Biochemist: The target is MbtH, an antibiotic synthesis protein from Burkholderiales, and the binder is an antibody Fv.

Target sequence: MSTSCFDRDDDTFIVLVNHEDQYSIWPHWKAVPAGWTAVPGASGDKKTVLAFVDAAWTDMRPLSLRRWMDEQAAASR

Starting design: VH: EVQLVQSGAEVKKPGASVKVSCKASGYDFTGHQIHWVRQAPGQGLEWIGGIEPSDDDTKYRRKFQGRVTMTADTSTSTVYMELSSLRSEDTAVYYCTRVTFFFGPQYPDYWGQGTLVTVSS VL: DVQVTQSPSSLSASVGDRVTITCRSSQSLSYSSLGNYVSWYLHKPGKAPQLLIYGASNRASGVPDRFSGSGSGTDFTLTISSLQPEDFATYYCLQGSIMDFTFGQGTKVEIK

Predicted complex (target, then binder):
Amino acid sequence: MSTSCFDRDDDTFIVLVNHEDQYSIWPHWKAVPAGWTAVPGASGDKKTVLAFVDAAWTDMRPLSLRRWMDEQAAASR
Amino acid sequence: EVQLVQSGAEVKKPGASVKVSCKASGYDFTGHQIHWVRQAPGQGLEWIGGIEPSDDDTKYRRKFQGRVTMTADTSTSTVYMELSSLRSEDTAVYYCTRVTFFFGPQYPDYWGQGTLVTVSS
Amino acid sequence: DVQVTQSPSSLSASVGDRVTITCRSSQSLSYSSLGNYVSWYLHKPGKAPQLLIYGASNRASGVPDRFSGSGSGTDFTLTISSLQPEDFATYYCLQGSIMDFTFGQGTKVEIK
Repeated sequence: MSTSCFDRDDDTFIVLVNHEDQYSIWPHWKAVPAGWTAVPGASGDKKTVLAFVDAAWTDMRPLSLRRWMDEQAAASR
Repeated sequence: EVQLVQSGAEVKKPGASVKVSCKASGYDFTGHQIHWVRQAPGQGLEWIGGIEPSDDDTKYRRKFQGRVTMTADTSTSTVYMELSSLRSEDTAVYYCTRVTFFFGPQYPDYWGQGTLVTVSS
Repeated sequence: DVQVTQSPSSLSASVGDRVTITCRSSQSLSYSSLGNYVSWYLHKPGKAPQLLIYGASNRASGVPDRFSGSGSGTDFTLTISSLQPEDFATYYCLQGSIMDFTFGQGTKVEIK
């Protein structure tokens, strides 16, 4: 079997977010891993949840890096 | 420190199988996928497939389907890739790599040292 | 299947040169407005590949600022602003969409 559980186009997925504002899609039946939280109201078929992530995740840099870079910019110039 | 340490070089005859190990340390083993990439002499990098260690969910590139099997042992934090029915064109350096957890824009972030598999005709 | 083609396949350059490598795919690789599906790797013989750029334009930790990435849609670019002796290597782009990863064929950067 070469098909992943993430390939089930007819399954229901949810969207997960972590403390670094990074996103993932996740099968609704699969246990949510530690460090991740389901985004309320973000569920549906694979296409729907991927569209949600595309709209929500506009900066792939981890939040901690973004904050560090903002602090460096404010401290210089 | 994230580390991926692979088993040593192998020499095989055509038609045999090879099993390469990849021991992970320095992170939550079940929190990331492990994928395998190879490079044959004079060729580019080629993705083979990947495994989710928490439930052994796997996906293989079509050309390897039926010849490759990936398994994980969470008690030893080790992934195995077995390639069967070896041919001379399977001679390559085989890398394991950790892929970022989030499923969507995935990318390898840490790599093993590589394992040379030589198939002599 | 997504096809990923790098250009050029090889180039000769001198220390200090600006080097530009392109990566084109048969399908759009943009996941968001920032180009989330493309990453860039440096590979030297006898060493593991090294991540340079993720999400088309973000430098990985420890990567010098002479490396930059850009692009969206089907066309992506890696630029080395001033080539250093340690930069002579083969460079790969990687298209990664859901469980369907494809490397470009590589661009070998050789000393002139």

What does the site look like?

Structural biologist: It includes a strand from Gln22 to Trp26, helical residues such as Phe6, Asp7 and Asp54, and loops bearing Lys30, Trp36, Trp57 and Met60. Target residues have no prefix, while H: and L: mark the binder's heavy and light chains, each numbered sequentially. All the structures and binding effects we discuss are computed, not measured in a laboratory. Each trial modifies the template, meaning the best design so far.

Biochemist: What does the first trial, H:D55F, do?

Structural biologist: The variant is predicted to bind more weakly. H:Asp55, in CDR-H2, forms a salt bridge with Lys30. The variant cannot be placed reliably on the target, but phenylalanine has no charge to offer the lysine, which is a likely cause.

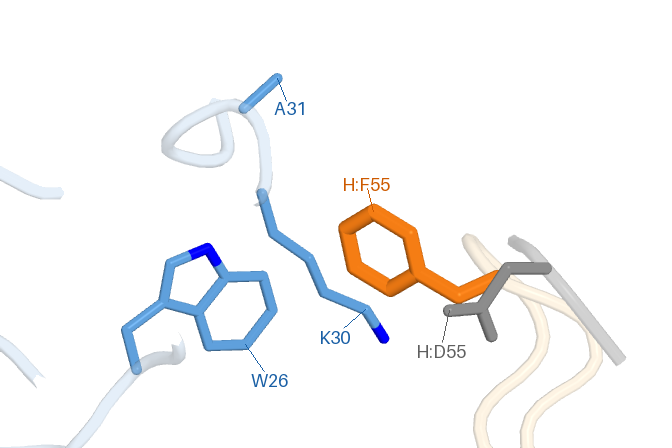
H:D55F near Trp26, Lys30 and Ala31, with the old side chain gray, the new one orange and target residues blue. In every panel, a dashed line is a polar contact in that particular model; the text counts only contacts that most of the models share.

Biochemist: What about H:P105V?

Structural biologist: It is strongly disfavored by the calculation. H:Pro105, in CDR-H3, rests against Trp57 and Met60, and with valine the binding geometry is uncertain. Valine is also nonpolar, so the shape of the proline ring, or its restraint on the backbone, may be what matters.

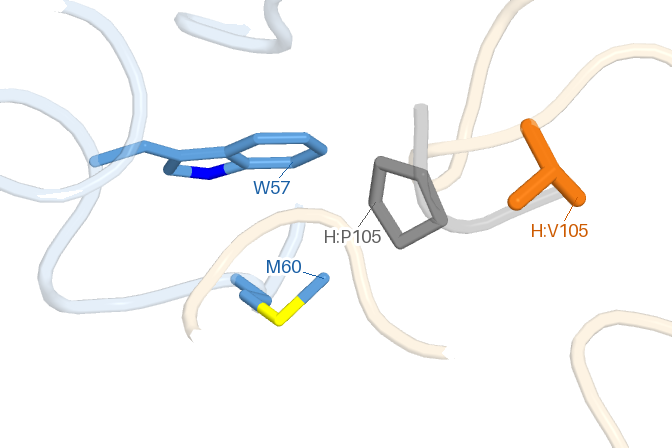
H:P105V beside target residues Trp57 and Met60.

Biochemist: And H:F101G together with L:Y31K?

Structural biologist: That gives a poorer predicted binder. H:Phe101 in CDR-H3 lies against Trp26, Pro33 and Trp36, while L:Tyr31 in CDR-L1 meets Leu50 and Val53. Both mutations take rings away from nonpolar surfaces, but no dependable complex emerges, and neither can be blamed individually.

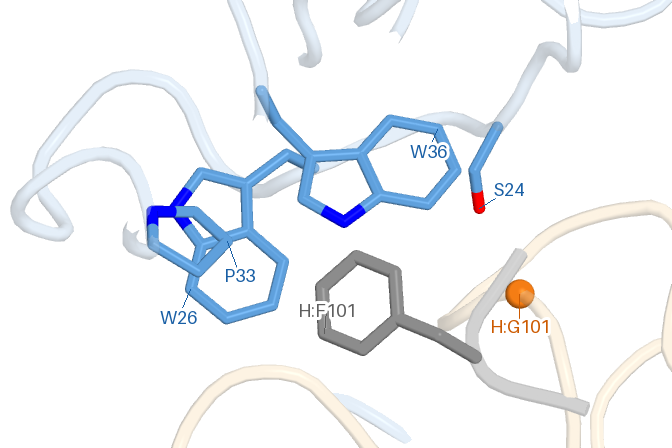
H:F101G with target residues Ser24, Trp26, Pro33 and Trp36.

Biochemist: How does L:Y54T fare?

Structural biologist: It is computed to be unfavorable. L:Tyr54 belongs to the framework, yet it contacts Met60. The variant's contacts are uncertain, though a short threonine probably cannot replace the broad aromatic face that suits methionine.

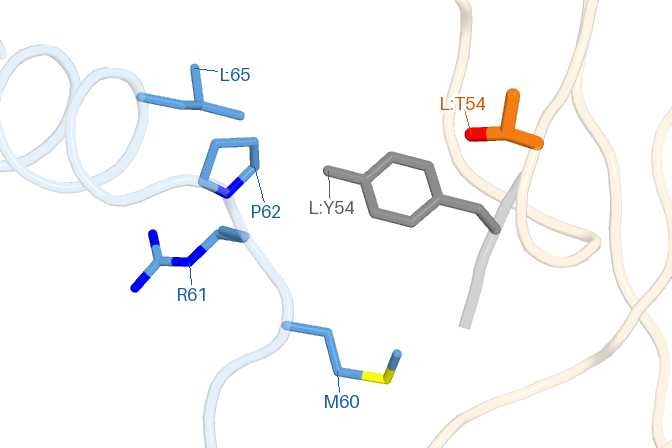
L:Y54T with target residues Met60, Arg61, Pro62 and Leu65.

Biochemist: What happens with H:F102W?

Structural biologist: Predicted binding is weaker. H:Phe102, in CDR-H3, sits among Gln22, Ser24, Trp36 and Trp57. Tryptophan keeps the aromatic character but may be too large for that space, although there is no trustworthy structure to confirm it.

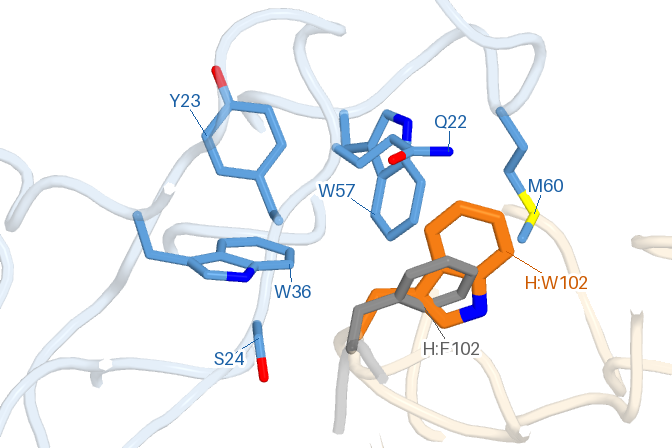
H:F102W among target residues Gln22, Ser24, Trp36 and Trp57.

Biochemist: And H:P105M?

Structural biologist: It is disfavored by the calculation, though less than valine was. Whether methionine keeps the contacts with Trp57 and Met60 is unclear, because the complex is poorly defined. Neither a branched nor a flexible nonpolar side chain matches proline, again suggesting a role for its ring.

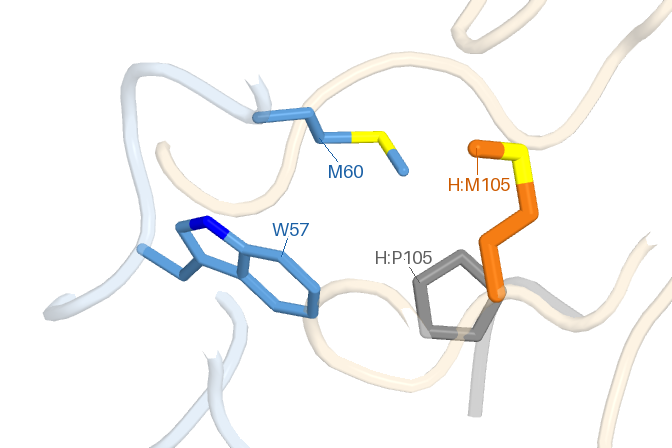
H:P105M laid onto the earlier design's pose, beside target residues Trp57 and Met60.

Biochemist: What does L:G55V do?

Structural biologist: It makes a poorer predicted binder. L:Gly55, in CDR-L2, only grazes Met60, and the valine variant finds no convincing placement. A side chain here may crowd its neighbors or strain a backbone conformation that glycine adopts easily.

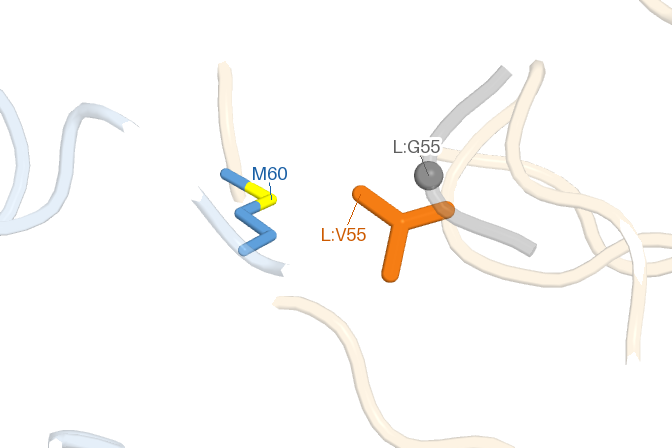
L:G55V beside target residue Met60.

Biochemist: What about H:F103G with L:N36R?

Structural biologist: This design is predicted to bind more tightly and becomes the template. In CDR-H3, H:Gly103 gives up the ring's packing against Phe6 and Ile25 but keeps the backbone hydrogen bonds to Ser24 and Ile25, which need no side chain of its own. In CDR-L1, neither L:Asn36 nor L:Arg36 has a persistent target contact at this stage. Meanwhile, H:Phe101 leaves Trp26 and Pro33 and meets Gln22. Glycine may let the loop settle differently, but the contacts do not clearly explain the gain or show which mutation supplies it.

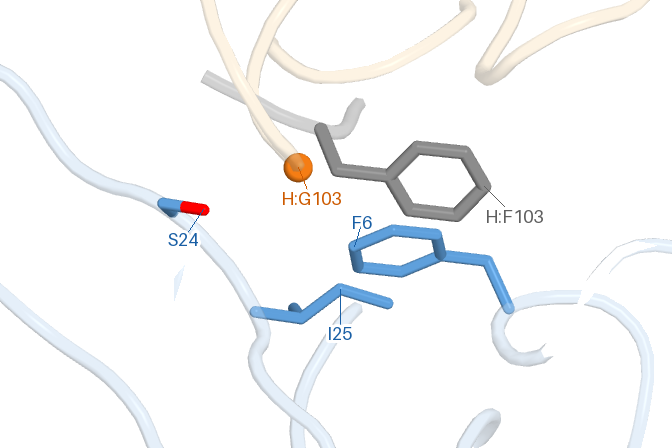
H:F103G with target residues Phe6, Ser24 and Ile25.

Biochemist: How about H:K59L with L:Y37R?

Structural biologist: The pair is computed to be highly unfavorable. H:Lys59, in CDR-H2, touches Ser4 and forms a salt bridge with Asp7, whereas L:Tyr37 in CDR-L1 has no lasting target contact. The variant's placement is unreliable. Losing the charge pair is a plausible cost, but the arginine could also disturb the binder itself.

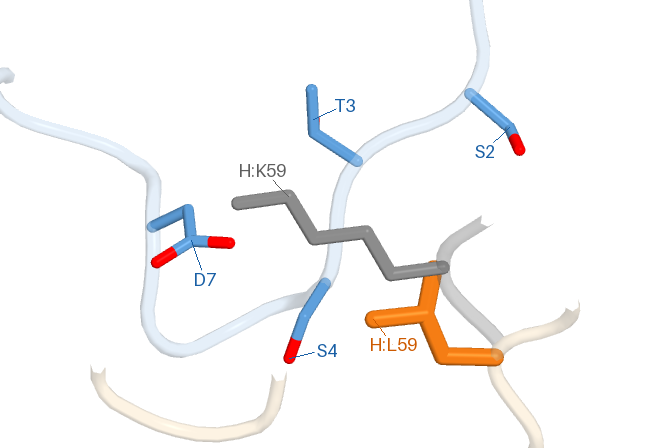
H:K59L with target residues Ser2, Thr3, Ser4 and Asp7.

Biochemist: And H:F101N?

Structural biologist: It gives a better predicted binder and is carried forward. In the template, H:Phe101 packs only against Gln22. H:Asn101 instead hydrogen-bonds to the backbone of Tyr23 and lies against Trp36, so a small amide seems well suited to this strand's polar backbone. Elsewhere, the backbones of H:Gly31 and H:Phe102 gain hydrogen bonds to Trp36 and Ser24 respectively, and H:Glu52 reaches Trp26, while L:Ile98 loses touch with Ile25.

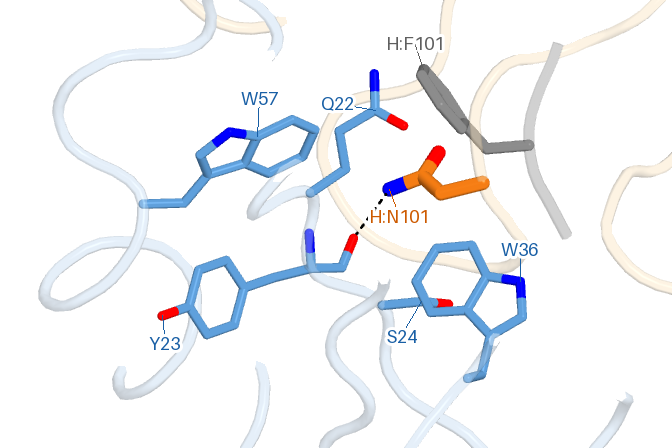
H:F101N with target residues Gln22, Tyr23, Ser24, Trp36 and Trp57.

Biochemist: What comes of H:D57F?

Structural biologist: The variant is predicted to bind much more weakly. H:Asp57, in CDR-H2, nestles against Ser4 and Cys5 and hydrogen-bonds to the Cys5 backbone. Phenylalanine is bulkier and its ring cannot replace that bond, which may be why no well-defined complex results.

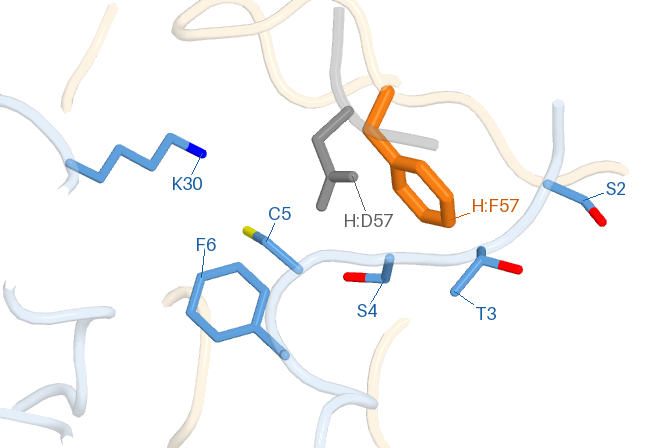
H:D57F near target residues Ser4, Cys5, Phe6 and Lys30.

Biochemist: And H:Q33F?

Structural biologist: It is favored by the calculation and joins the template. H:Gln33, in CDR-H1, hardly reaches Phe6, whereas H:Phe33 packs against it. Covering one nonpolar ring with another probably helps. H:Glu52 also gains a salt bridge with Lys30 and H:Pro105 regains Met60, though L:Tyr31 loses a contact with Lys47.

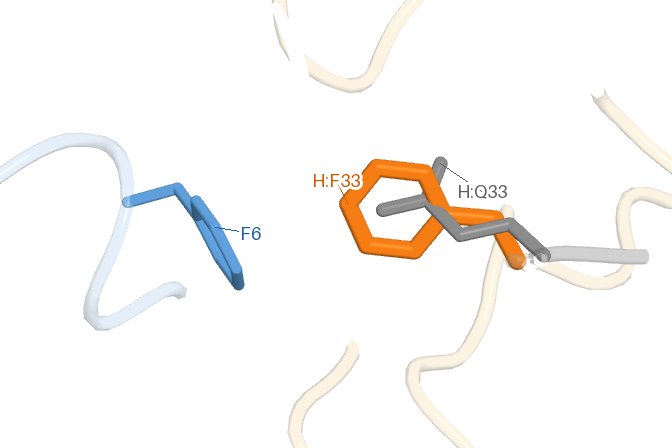
H:Q33F beside target residue Phe6.

Biochemist: What about H:F102L with L:R36Y?

Structural biologist: That is a far poorer predicted binder. H:Leu102 retains the phenylalanine's current contacts with Trp26, Pro33 and Trp36, but loses those with Phe6 and Ser24, and the backbone hydrogen bond to Ser24 passes to H:Gly103. In this template, L:Arg36 forms a salt bridge with Asp54, hydrogen-bonds to the Trp57 backbone and leans on Met60. Tyrosine keeps none of that, and L:Ser32 loses its hydrogen bond to Asp54 too. Either mutation, or both, could account for the drop.

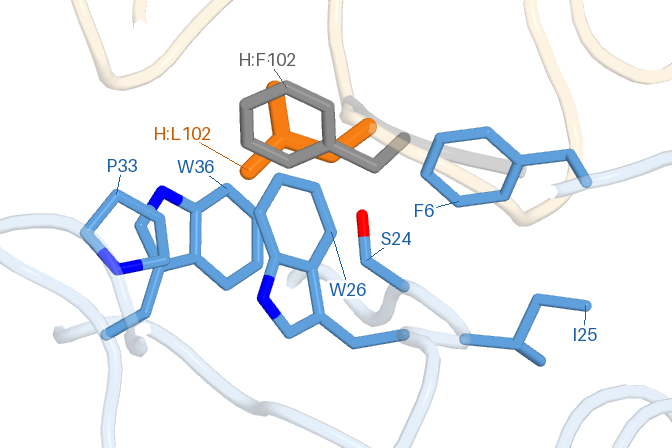
H:F102L among target residues Phe6, Ser24, Trp26, Pro33 and Trp36.

Biochemist: How does L:G55F fare?

Structural biologist: It is strongly disfavored by the calculation. Where glycine merely brushes Met60, phenylalanine contacts both Trp57 and Met60, but the binder shifts on the target. H:Gly103 gains a backbone hydrogen bond to Ser24, while the bonds from H:Gly31 to Trp36 and H:Asn101 to Tyr23 disappear, as does the packing of H:Glu52 on Trp26. Together with the valine result, this suggests that bulk is hard to accommodate here, even when it adds local contact.

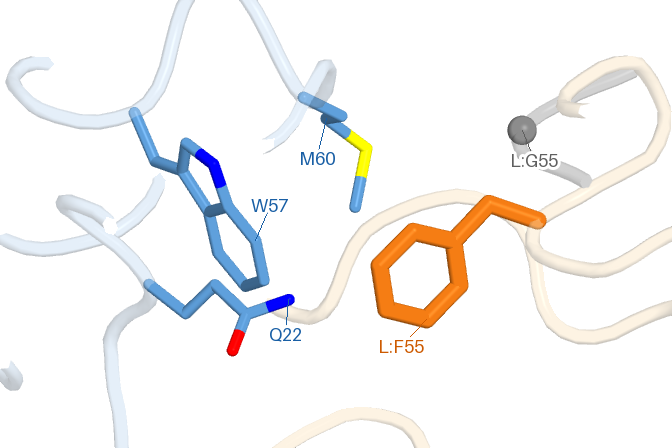
L:G55F with target residues Gln22, Trp57 and Met60.

Biochemist: And H:D55Q with L:I98W?

Structural biologist: Predicted binding is much weaker. Neutral glutamine cannot preserve the H:Asp55 salt bridge with Lys30. L:Ile98, in CDR-L3, fits among Phe6, Ile25, Lys46 and Leu50, a space tryptophan might overfill. The variant's geometry is uncertain, and the two effects cannot be separated.

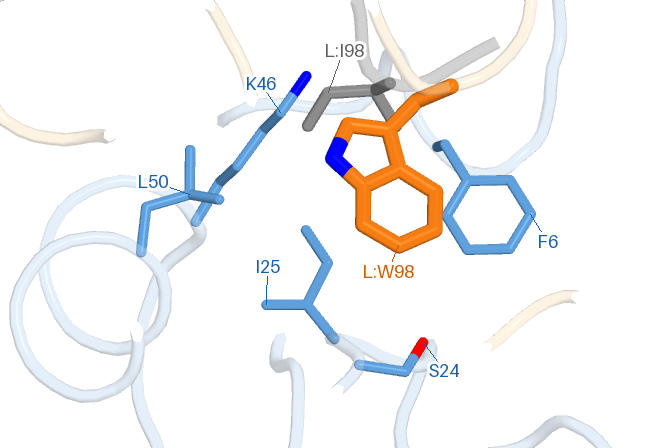
L:I98W among target residues Phe6, Ile25, Lys46 and Leu50.

Biochemist: What about H:D28I with L:M99L?

Structural biologist: Predicted binding is about the same, so the template stays. In CDR-H1, H:Ile28 touches Ala34 just as the aspartate does. In CDR-L3, L:Met99 skims Ser4 and Phe6, while leucine packs against Phe6. Both positions may be tolerant, or their effects may cancel.

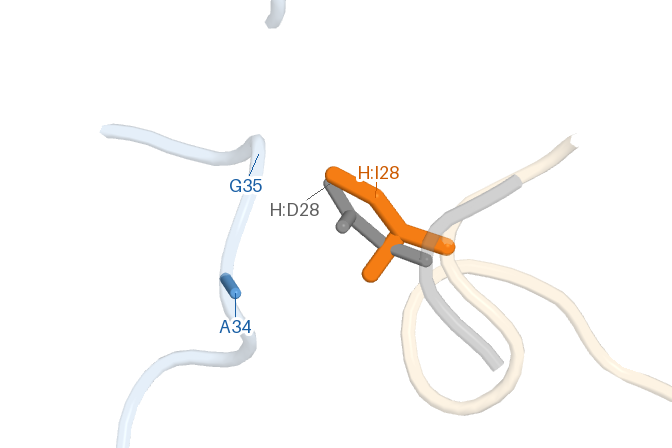
H:D28I beside target residues Ala34 and Gly35.

Biochemist: Which design is best overall?

Structural biologist: The one carrying H:Q33F, H:F101N, H:F103G and L:N36R. It is a far better predicted binder than the starting design, and its interface is modelled with confidence.

Final design: VH: EVQLVQSGAEVKKPGASVKVSCKASGYDFTGHFIHWVRQAPGQGLEWIGGIEPSDDDTKYRRKFQGRVTMTADTSTSTVYMELSSLRSEDTAVYYCTRVTNFGGPQYPDYWGQGTLVTVSS VL: DVQVTQSPSSLSASVGDRVTITCRSSQSLSYSSLGRYVSWYLHKPGKAPQLLIYGASNRASGVPDRFSGSGSGTDFTLTISSLQPEDFATYYCLQGSIMDFTFGQGTKVEIK

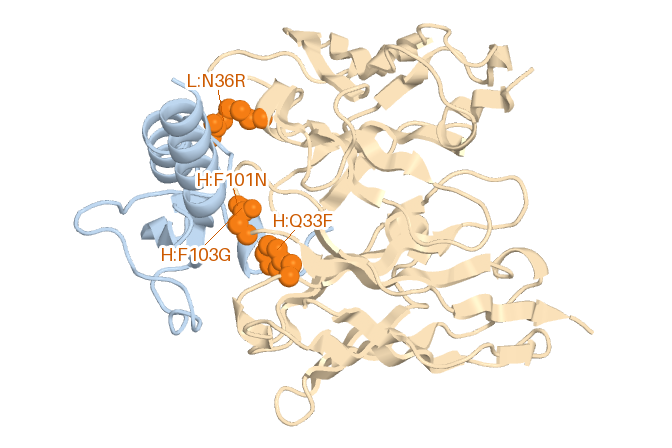
The whole final complex, with the target pale blue, the binder pale orange and side chains that differ from the start as orange spheres.

Biochemist: So what does this target want from a binder?

Structural biologist: The predictions favor nonpolar side chains of well-matched size. H:Phe33, H:Phe102 and L:Ile98 gather around Phe6, with H:Phe102 also reaching Trp26 and Trp36, while H:Pro105 and L:Tyr54 cover Met60. Beside the strand they favor a small amide, H:Asn101, bonding to the Tyr23 backbone.

They also favor complementary polar groups: H:Glu52 and H:Asp55 at Lys30, H:Asp57 at the Cys5 backbone, H:Lys59 at Asp7 and L:Arg36 at Asp54. Support is less direct for H:Lys59, H:Gly103, L:Arg36 and L:Ile98, which change only in paired mutations, and for H:Glu52, which is never varied.

The calculations argue against swapping H:Asp55 or H:Asp57 for an aromatic residue, replacing H:Pro105, shrinking L:Tyr54, enlarging H:Phe102 or adding bulk at L:Gly55. Extra packing appears useful only when the rest of the interface can stay in place.